The target is arsenate reductase, an enzyme that reduces arsenate to arsenite. The binding site comprises a helix near its N-terminus and neighbouring loops, where small residues lie among positively charged side chains.

Target sequence: MEIWHNPSCSKSRAARSALGDNRPEHTERRYLDDPPTVAELDDVLGKLGREPWDITRMKEARAKELGLATEPRDRATWLRILADNPILIERPIVITDDGRAFVARTPEAVDEALS

Starting minibinder sequence (94 residues): MKELLNELERLADEAIAEIEGTDPSDEKVLDKRFYYAFLFYSRVLAIARRVTDPEDKRRLRGLYRRGKRTVTKYIPDDQDLREFVEEIEAALRR

Co-folded model of the target and the binder:
Amino acid sequence: MEIWHNPSCSKSRAARSALGDNRPEHTERRYLDDPPTVAELDDVLGKLGREPWDITRMKEARAKELGLATEPRDRATWLRILADNPILIERPIVITDDGRAFVARTPEAVDEALS
Amino acid sequence: MKELLNELERLADEAIAEIEGTDPSDEKVLDKRFYYAFLFYSRVLAIARRVTDPEDKRRLRGLYRRGKRTVTKYIPDDQDLREFVEEIEAALRR
């Protein structure tokens, strides 16, 4: 089990606490320091059943700087945008050993990841 | 609705006890405080979106304010917590 963690974010810390208690063997990816590649993002989005714009943090200053509100929704373009600007990736993401993924921002999503 | 509010009251008591009863100098303890704040605010929001009866709303507001006092006293504010508070208070205002 792996968590894409941002220690500055309360929901990321809450999910990591639950993983620490229930899956102490989990690995932590500090994705701001070790950004996911386009290939890794593509794989995770497939597990999430989502498109890149569904996990893009549109309220970030960087999203406004890049004009993402008017950026045409081309999958390859948005994968590159997220890979080059990891602050834009919604967090935390939890990836299970059985090949599932969750945006663990609710207790229900955390519980599903742990089941 | 009465049972949901009873459950929220038990969660509020637990969250307050866990947040206030732990040493803030240990980073593992800080993450646990975030976890309890996350559980508490998530449950308040879920009930706030469903509650219609004025008496139940008053009870919900009381429980929310009690737990929020502890959260804001002991847990550093951030964008996620601000968004929670904004959503809860908007739901309660309707």
């Amino acid at each position: 089990m792996e968590i894409w963690h941002n220690p500055s974010c309360s929901k990321s810390r809450a999910a990591r606490s639950a993983l620490g208690d229930n899956r102490p063997e989990h690995t932590e990816r500090r994705y701001l320091d070790d950004p996911p590649t386009v290939a890794e993002l593509d794989d995770v989005l497939g597990k999430l059943g989502r498109e890149p714009w569904d996990i893009t943090r549109m309220k970030e200053a960087r999203a406004k700087e890049l004009g993402l509100a008017t950026e045409p929704r081309d999958r390859a373009t948005w994968l590159r945008i997220l890979a080059d600007n990891p602050i834009l990736i919604e967090r935390p993401i939890v990836i299970t050993d059985d090949g599932r993924a969750f945006v663990a921002r609710t207790p229900e999503a955390v519980d599903e990841a742990l089941s | 609705m009465k049972e949901l509010l009873n459950e929220l009251e038990r969660l509020a008591d637990e969250a307050i006890a866990e947040i206030e009863g732990t040493d803030p100098s240990d980073e593992k303890v800080l993450d646990k405080r975030f976890y309890y704040a996350f559980l508490f605010y998530s449950r308040v929001l879920a009930i706030a979106r469903r509650v219609t009866d004025p008496e139940d709303k008053r009870r919900l507001r009381g429980l929310y304010r009690r737990g929020k006092r502890t959260v804001t006293k002991y847990i550093p504010d951030d964008q996620d917590l601000r968004e929670f508070v904004e959503e809860i208070e908007a739901a309660l205002r309707r």

On the target, the site centres on Ser10, Lys11 and Ala14, with Arg13 and Arg16 along the same helix and Arg57, Arg91, Arg105 and Pro107 contributed by later segments. The binder engages it through helix 2, helix 4 and the loop residue Asp78. All structures and mutational effects described here are computed, not measured experimentally. Each candidate derives from the working design, the best sequence up to that point.

## Candidate 1

Mutation of aspartate 80 to tryptophan is predicted to weaken binding greatly relative to the starting design. In binder helix 4, Asp80 forms salt bridges with target Arg91 and Arg105 and hydrogen-bonds to the backbone of target Lys11. The variant cannot be placed reliably on the target, plausibly because a bulky, neutral indole cannot replace a carboxylate in this cationic setting. Asp80 is retained.

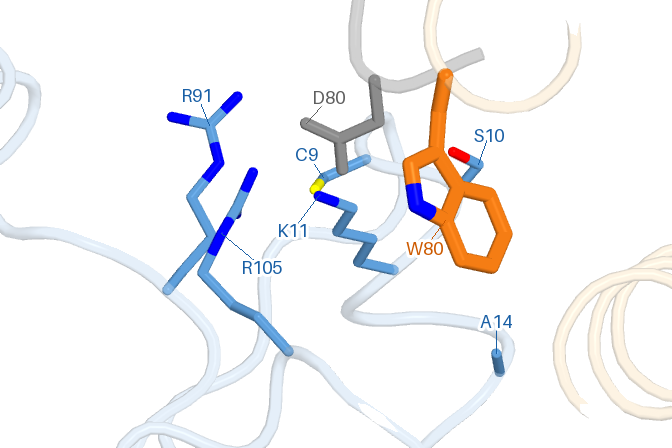
Aspartate 80 to tryptophan near target Lys11, Arg91 and Arg105, with the old side chain in gray, the new in orange and target residues in blue. These views use one predicted model apiece and draw its polar contacts as dashes; the text counts only contacts that most of the models share.

## Candidate 2

With aspartate 31 to glutamate and aspartate 80 to serine, the modelled grip on the target is far looser. Asp31, in binder helix 2, pairs with target Arg13 and Arg16. Glutamate keeps that charge on a longer side chain, whereas serine removes the charge at position 80. No dependable complex emerges, and the effects cannot be separated. Both mutations are discarded.

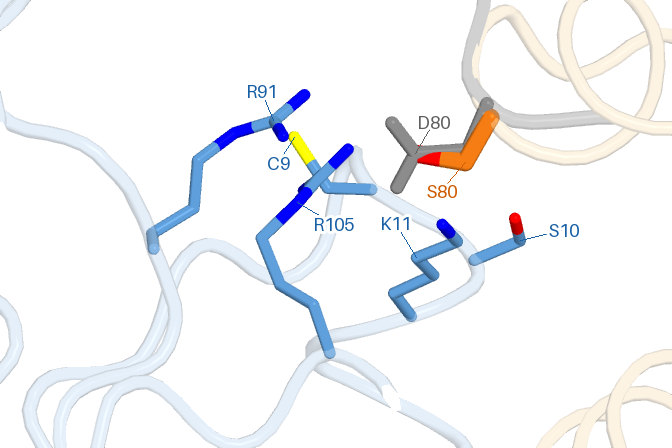
Aspartate 80 to serine, superimposed on the working design's pose, near target Lys11, Arg91 and Arg105.

## Candidate 3

On mutation of aspartate 31 to serine and serine 42 to aspartate, affinity is expected to fall sharply. The first removes the carboxylate facing target Arg13 and Arg16, and the second introduces a charge where binder Ser42 rests against the nonpolar ring of target Pro107. Either could explain the lack of a well-defined binding mode, and neither is kept.

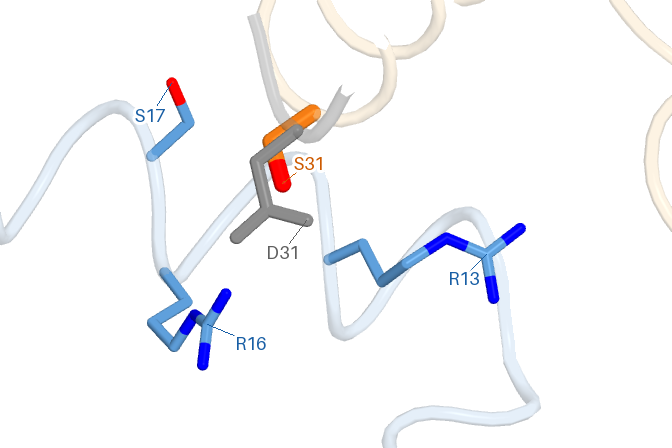
Aspartate 31 to serine beside target Arg13, Arg16 and Ser17.

## Candidate 4

For aspartate 23 to serine with phenylalanine 38 to isoleucine, the prediction is much weaker binding than in the working design. Binder Asp23 lies in a loop without persistent target contact, whereas Phe38, in helix 2, spans target Lys11, Ala14, Arg105, Thr106, Pro107 and Val110. Position 38 is thus the likelier cause, although the mutations are not isolated and the variant's placement is uncertain. The working design stands.

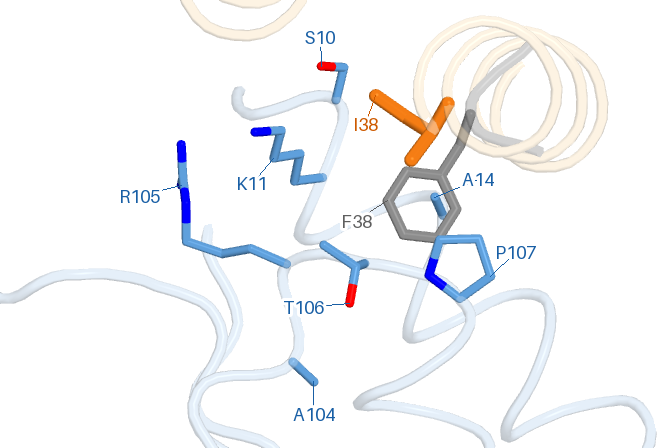
Phenylalanine 38 to isoleucine among target Lys11, Ala14, Arg105 and Pro107.

## Candidate 5

The phenylalanine 38 to tyrosine variant is predicted to hold the target much more loosely. Only a hydroxyl is added to the ring lying between the target helix and the segment around target Pro107, yet no reliable complex results. This space may tolerate the extra length or polarity poorly. The mutation is dropped.

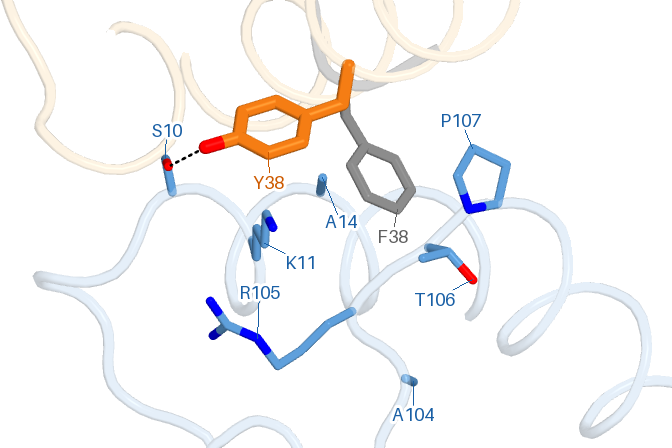
Phenylalanine 38 to tyrosine among target Lys11, Ala14, Thr106 and Pro107.

## Candidate 6

Given aspartate 31 to glutamine and phenylalanine 84 to tyrosine, computed affinity decreases steeply. A neutral amide cannot reproduce the salt bridges to target Arg13 and Arg16, and tyrosine adds polarity where binder Phe84, in helix 4, lies against target Lys11. The bound geometry is unresolved, as is each mutation's share of the loss. Neither is carried forward.

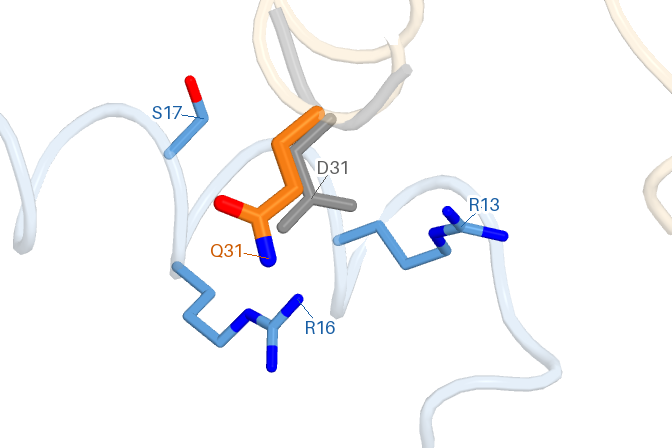
Aspartate 31 to glutamine, overlaid on the working design's pose, beside target Arg13, Arg16 and Ser17.

## Candidate 7

Combining glutamate 27 to asparagine with aspartate 31 to alanine greatly weakens predicted binding. Binder Glu27 only grazes target Arg13, while Asp31 pairs with it directly. Both mutations strip negative charge from this end of helix 2, which may explain why the variant finds no convincing position on the target. Both acids are retained.

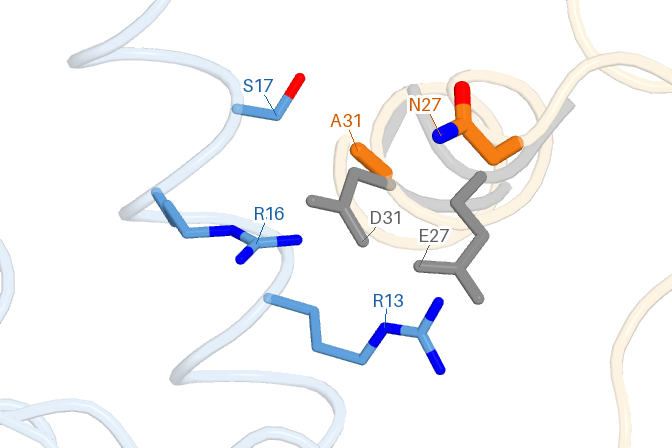
Glutamate 27 to asparagine and aspartate 31 to alanine, superimposed on the working design's pose, near target Arg13, Arg16 and Ser17.

## Candidate 8

The variant carrying phenylalanine 34 to tyrosine and tyrosine 35 to isoleucine has a far looser modelled grip. In binder helix 2, Phe34 covers target Ser10, Arg13 and Ala14, and Tyr35 covers target Ala14 and Ala18. Lengthening one aromatic side chain and exchanging the other for a branched one may spoil the fit against these mostly small residues, but there is no trustworthy structure to confirm this. The pair is set aside.

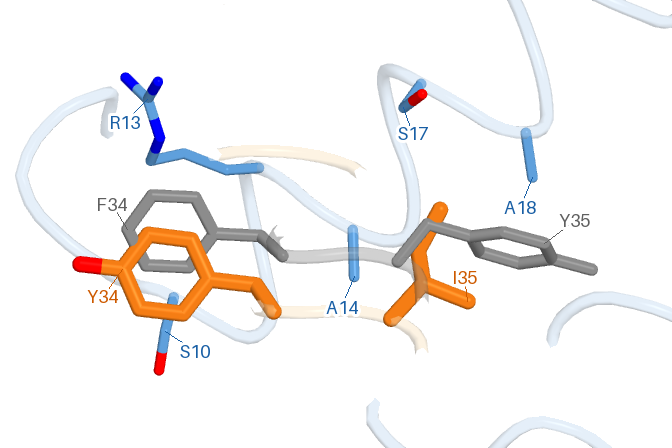
Phenylalanine 34 to tyrosine and tyrosine 35 to isoleucine along target Ser10, Arg13, Ala14 and Ala18.

## Candidate 9

With phenylalanine 34 to leucine alone, affinity is expected to drop substantially. Leucine remains hydrophobic but lacks the flat ring that meets target Ser10, Arg13 and Ala14, and the complex becomes ill defined. Hydrophobicity alone therefore appears insufficient here, and leucine is not adopted.

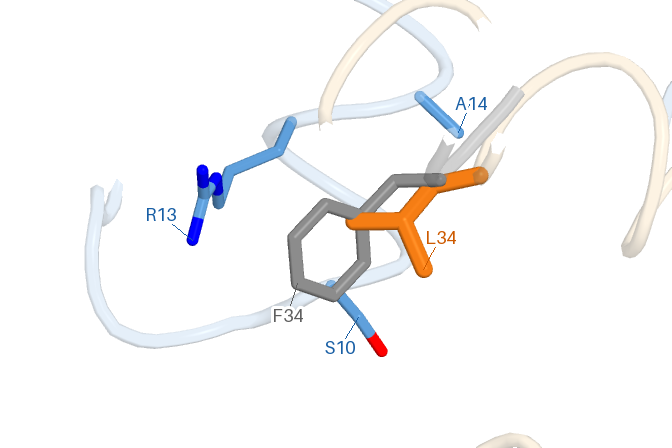
Phenylalanine 34 to leucine beside target Ser10, Arg13 and Ala14.

## Candidate 10

Mutation of leucine 30 to phenylalanine leaves predicted binding about unchanged relative to the working design. Either side chain at this helix 2 position leans on target Arg13, and the larger ring gains no new partner. Leu30 stays in the binder.

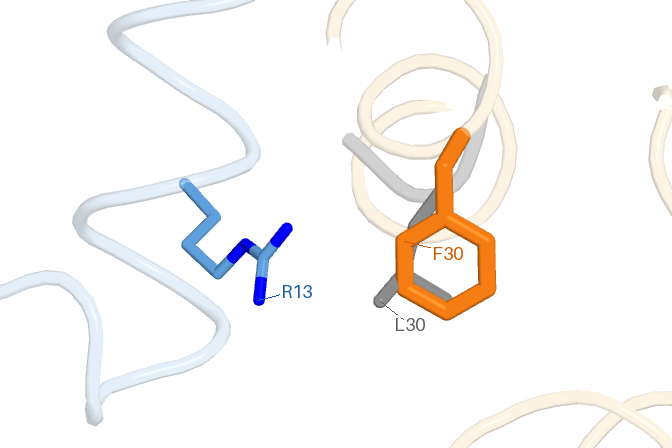
Leucine 30 to phenylalanine next to target Arg13.

## Candidate 11

With lysine 32 to glutamine and aspartate 78 to glutamate, the computed grip is looser than before. Binder position 32 remains peripheral, brushing target Ser17 and now Asp21. In the binder loop, Glu78 preserves the hydrogen bonds to target Ser10 and reaches Cys9, but binder Phe34 loses contact with target Ala14. The longer acid may shift the binder, though its effect is not isolated. Neither mutation is kept.

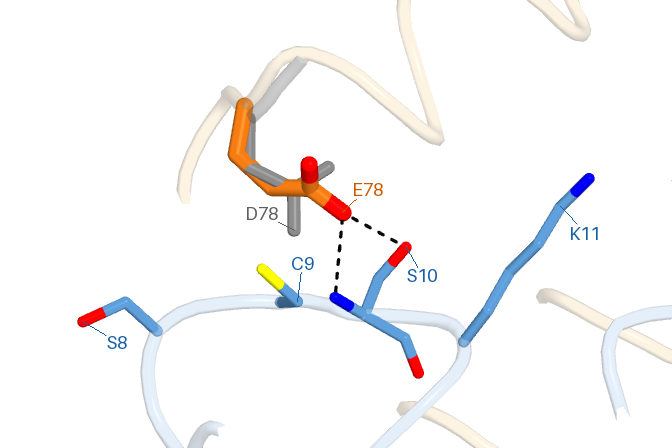
Aspartate 78 to glutamate near target Ser8, Cys9, Ser10 and Lys11.

## Candidate 12

On mutation of phenylalanine 34 to histidine, predicted affinity increases greatly. The imidazole maintains contact with target Ser10, Arg13 and Ala14 and adds a hydrogen bond to Ser10, suggesting that a compact, polar ring suits this surface. Binder Asp80 also gains contact with target Ser10, including a hydrogen bond to its backbone. In exchange, binder Asp78 gives up its hydrogen bond to that serine's side chain, and binder Leu30 parts from target Arg13. The His34 variant becomes the working design.

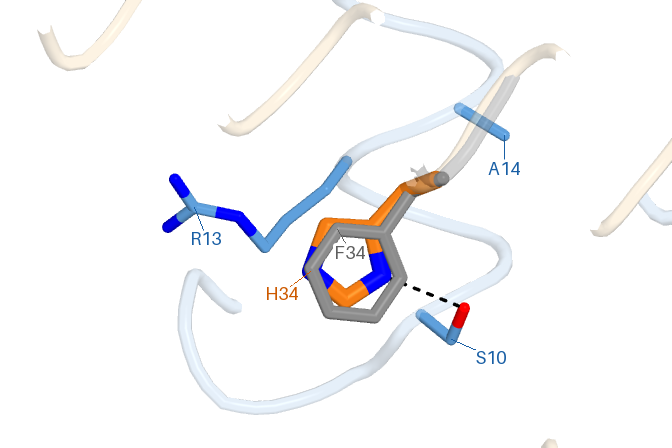
Phenylalanine 34 to histidine beside target Ser10, Arg13 and Ala14.

## Candidate 13

For histidine 34 to glutamate, the prediction is far weaker binding than in the working design. Although glutamate can accept hydrogen bonds and target Arg13 is close, no credible bound arrangement is obtained. The position seems to need the ring's shape as well as a polar partner for target Ser10. His34 is retained.

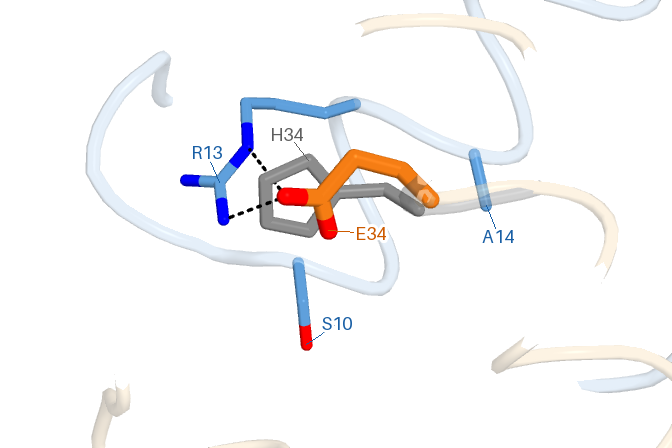
Histidine 34 to glutamate beside target Ser10, Arg13 and Ala14.

## Candidate 14

The variant with phenylalanine 38 to threonine and aspartate 78 to serine is modelled to grip much more loosely. Binder Thr38 reaches only target Ala14, and binder Ser78 hydrogen-bonds to the side chain of target Ser10 instead of its backbone. Binder His34 and Tyr35 also lose contact with target Ala14 and Ala18, respectively. Added polarity at position 38 and the missing carboxylate at 78 could each contribute. Both mutations are discarded.

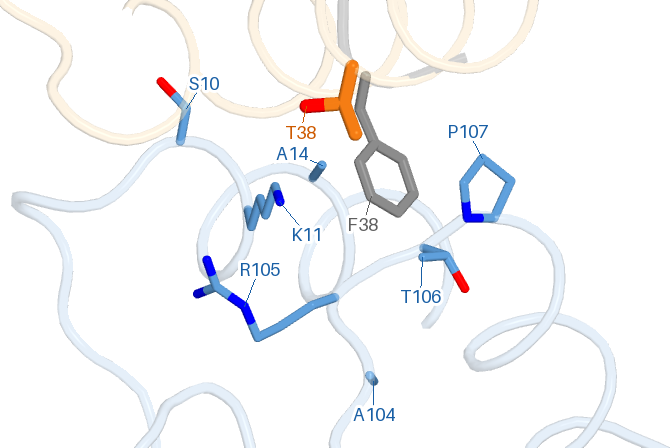
Phenylalanine 38 to threonine among target Lys11, Ala14, Arg105 and Pro107.

## Candidate 15

Following mutation of aspartate 31 to lysine, affinity is expected to decrease sharply. A positive charge replaces the acid that bridges target Arg13 and Arg16, and the binder's placement becomes uncertain. Loss of the salt bridges, perhaps compounded by repulsion, is the likely reason. Asp31 stays.

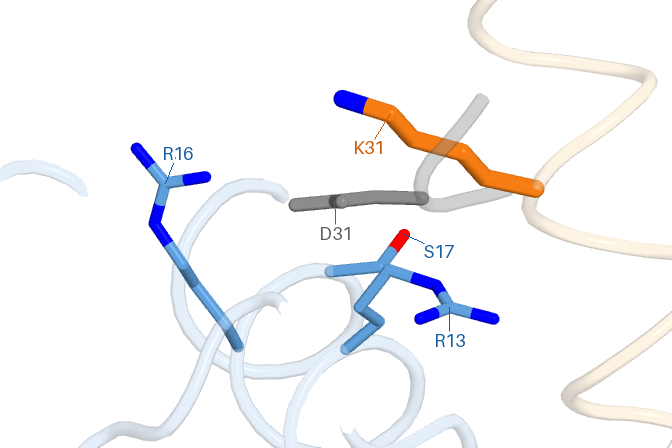
Aspartate 31 to lysine beside target Arg13, Arg16 and Ser17.

## Candidate 16

Mutation of aspartate 31 to serine, this time alone, greatly weakens predicted binding relative to the working design. Small, neutral serine cannot form salt bridges with target Arg13 and Arg16, and no reliable complex is found. Removing the negative charge thus appears sufficient for a large loss, even without reversing it. The working design is unchanged.

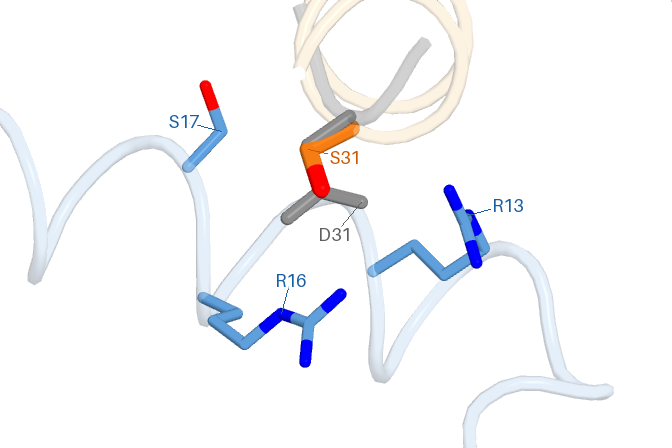
Aspartate 31 to serine, overlaid on the working design's pose, beside target Arg13, Arg16 and Ser17.

## Candidate 17

With glutamate 18 to phenylalanine and phenylalanine 38 to valine, the predicted grip is tighter than before. Position 18, in binder helix 1, has no sustained target contact in either form. Binder Val38 sits against target Ser10, Lys11 and Ala14 and no longer reaches the segment around Pro107. Binder Leu30 regains target Arg13, and binder Asp78 recovers its hydrogen bond to the target Ser10 side chain. Meanwhile, binder Asp31, His34 and Tyr35 lose packing against target Arg13, Ala14 and Ser17, respectively.

A small nonpolar residue may let helix 2 settle differently, but valine cannot be credited alone. The contacts do not explain the contrast with the similar isoleucine, which appears with a different accompanying mutation and without His34. Both new mutations are carried forward.

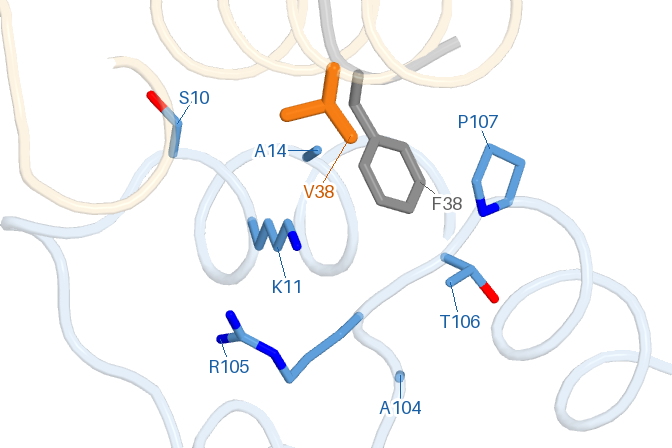
Phenylalanine 38 to valine among target Ser10, Lys11, Ala14 and Pro107.

## Final design and target preferences

Candidate 17 is the best design overall, with a confidently modelled interface and far stronger predicted binding than the start. It carries glutamate 18 to phenylalanine, phenylalanine 34 to histidine and phenylalanine 38 to valine.

Final sequence: MKELLNELERLADEAIAFIEGTDPSDEKVLDKRHYYAVLFYSRVLAIARRVTDPEDKRRLRGLYRRGKRTVTKYIPDDQDLREFVEEIEAALRR

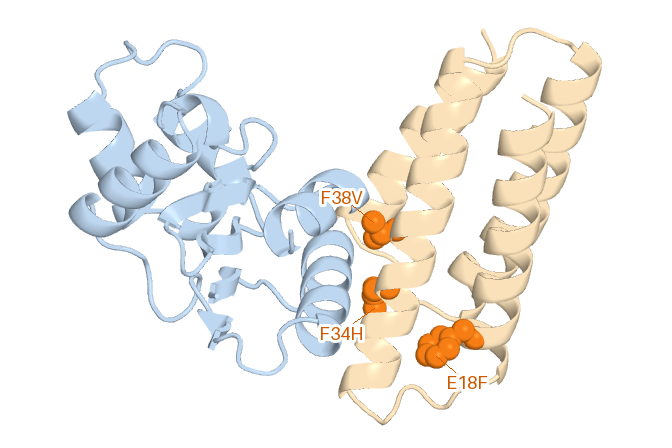
The final complex, with the target in pale blue, the binder in pale orange and side chains that differ from the start as orange spheres.

The predictions favor a binder that meets the target's arginines with acids. Binder Asp31 pairs with target Arg13 and Arg16, and binder Asp80 with target Arg91 and Arg105, joined in the final model by binder Glu27 and Glu83, respectively. Between these groups, target Ser10 takes hydrogen bonds from binder His34, Asp78 and Asp80. Histidine at position 34, combining a flat ring with hydrogen bonding, gives the clearest predicted gain.

At binder position 38, the predictions favor a nonpolar side chain, with valine in the best design, though not every hydrophobic residue can be assumed to fit. Position 30 accepts leucine or phenylalanine. The changes to avoid are removing or reversing the charge at position 31, replacing Asp80 with a bulky neutral residue, placing leucine or glutamate at 34, and introducing a hydroxyl at 38.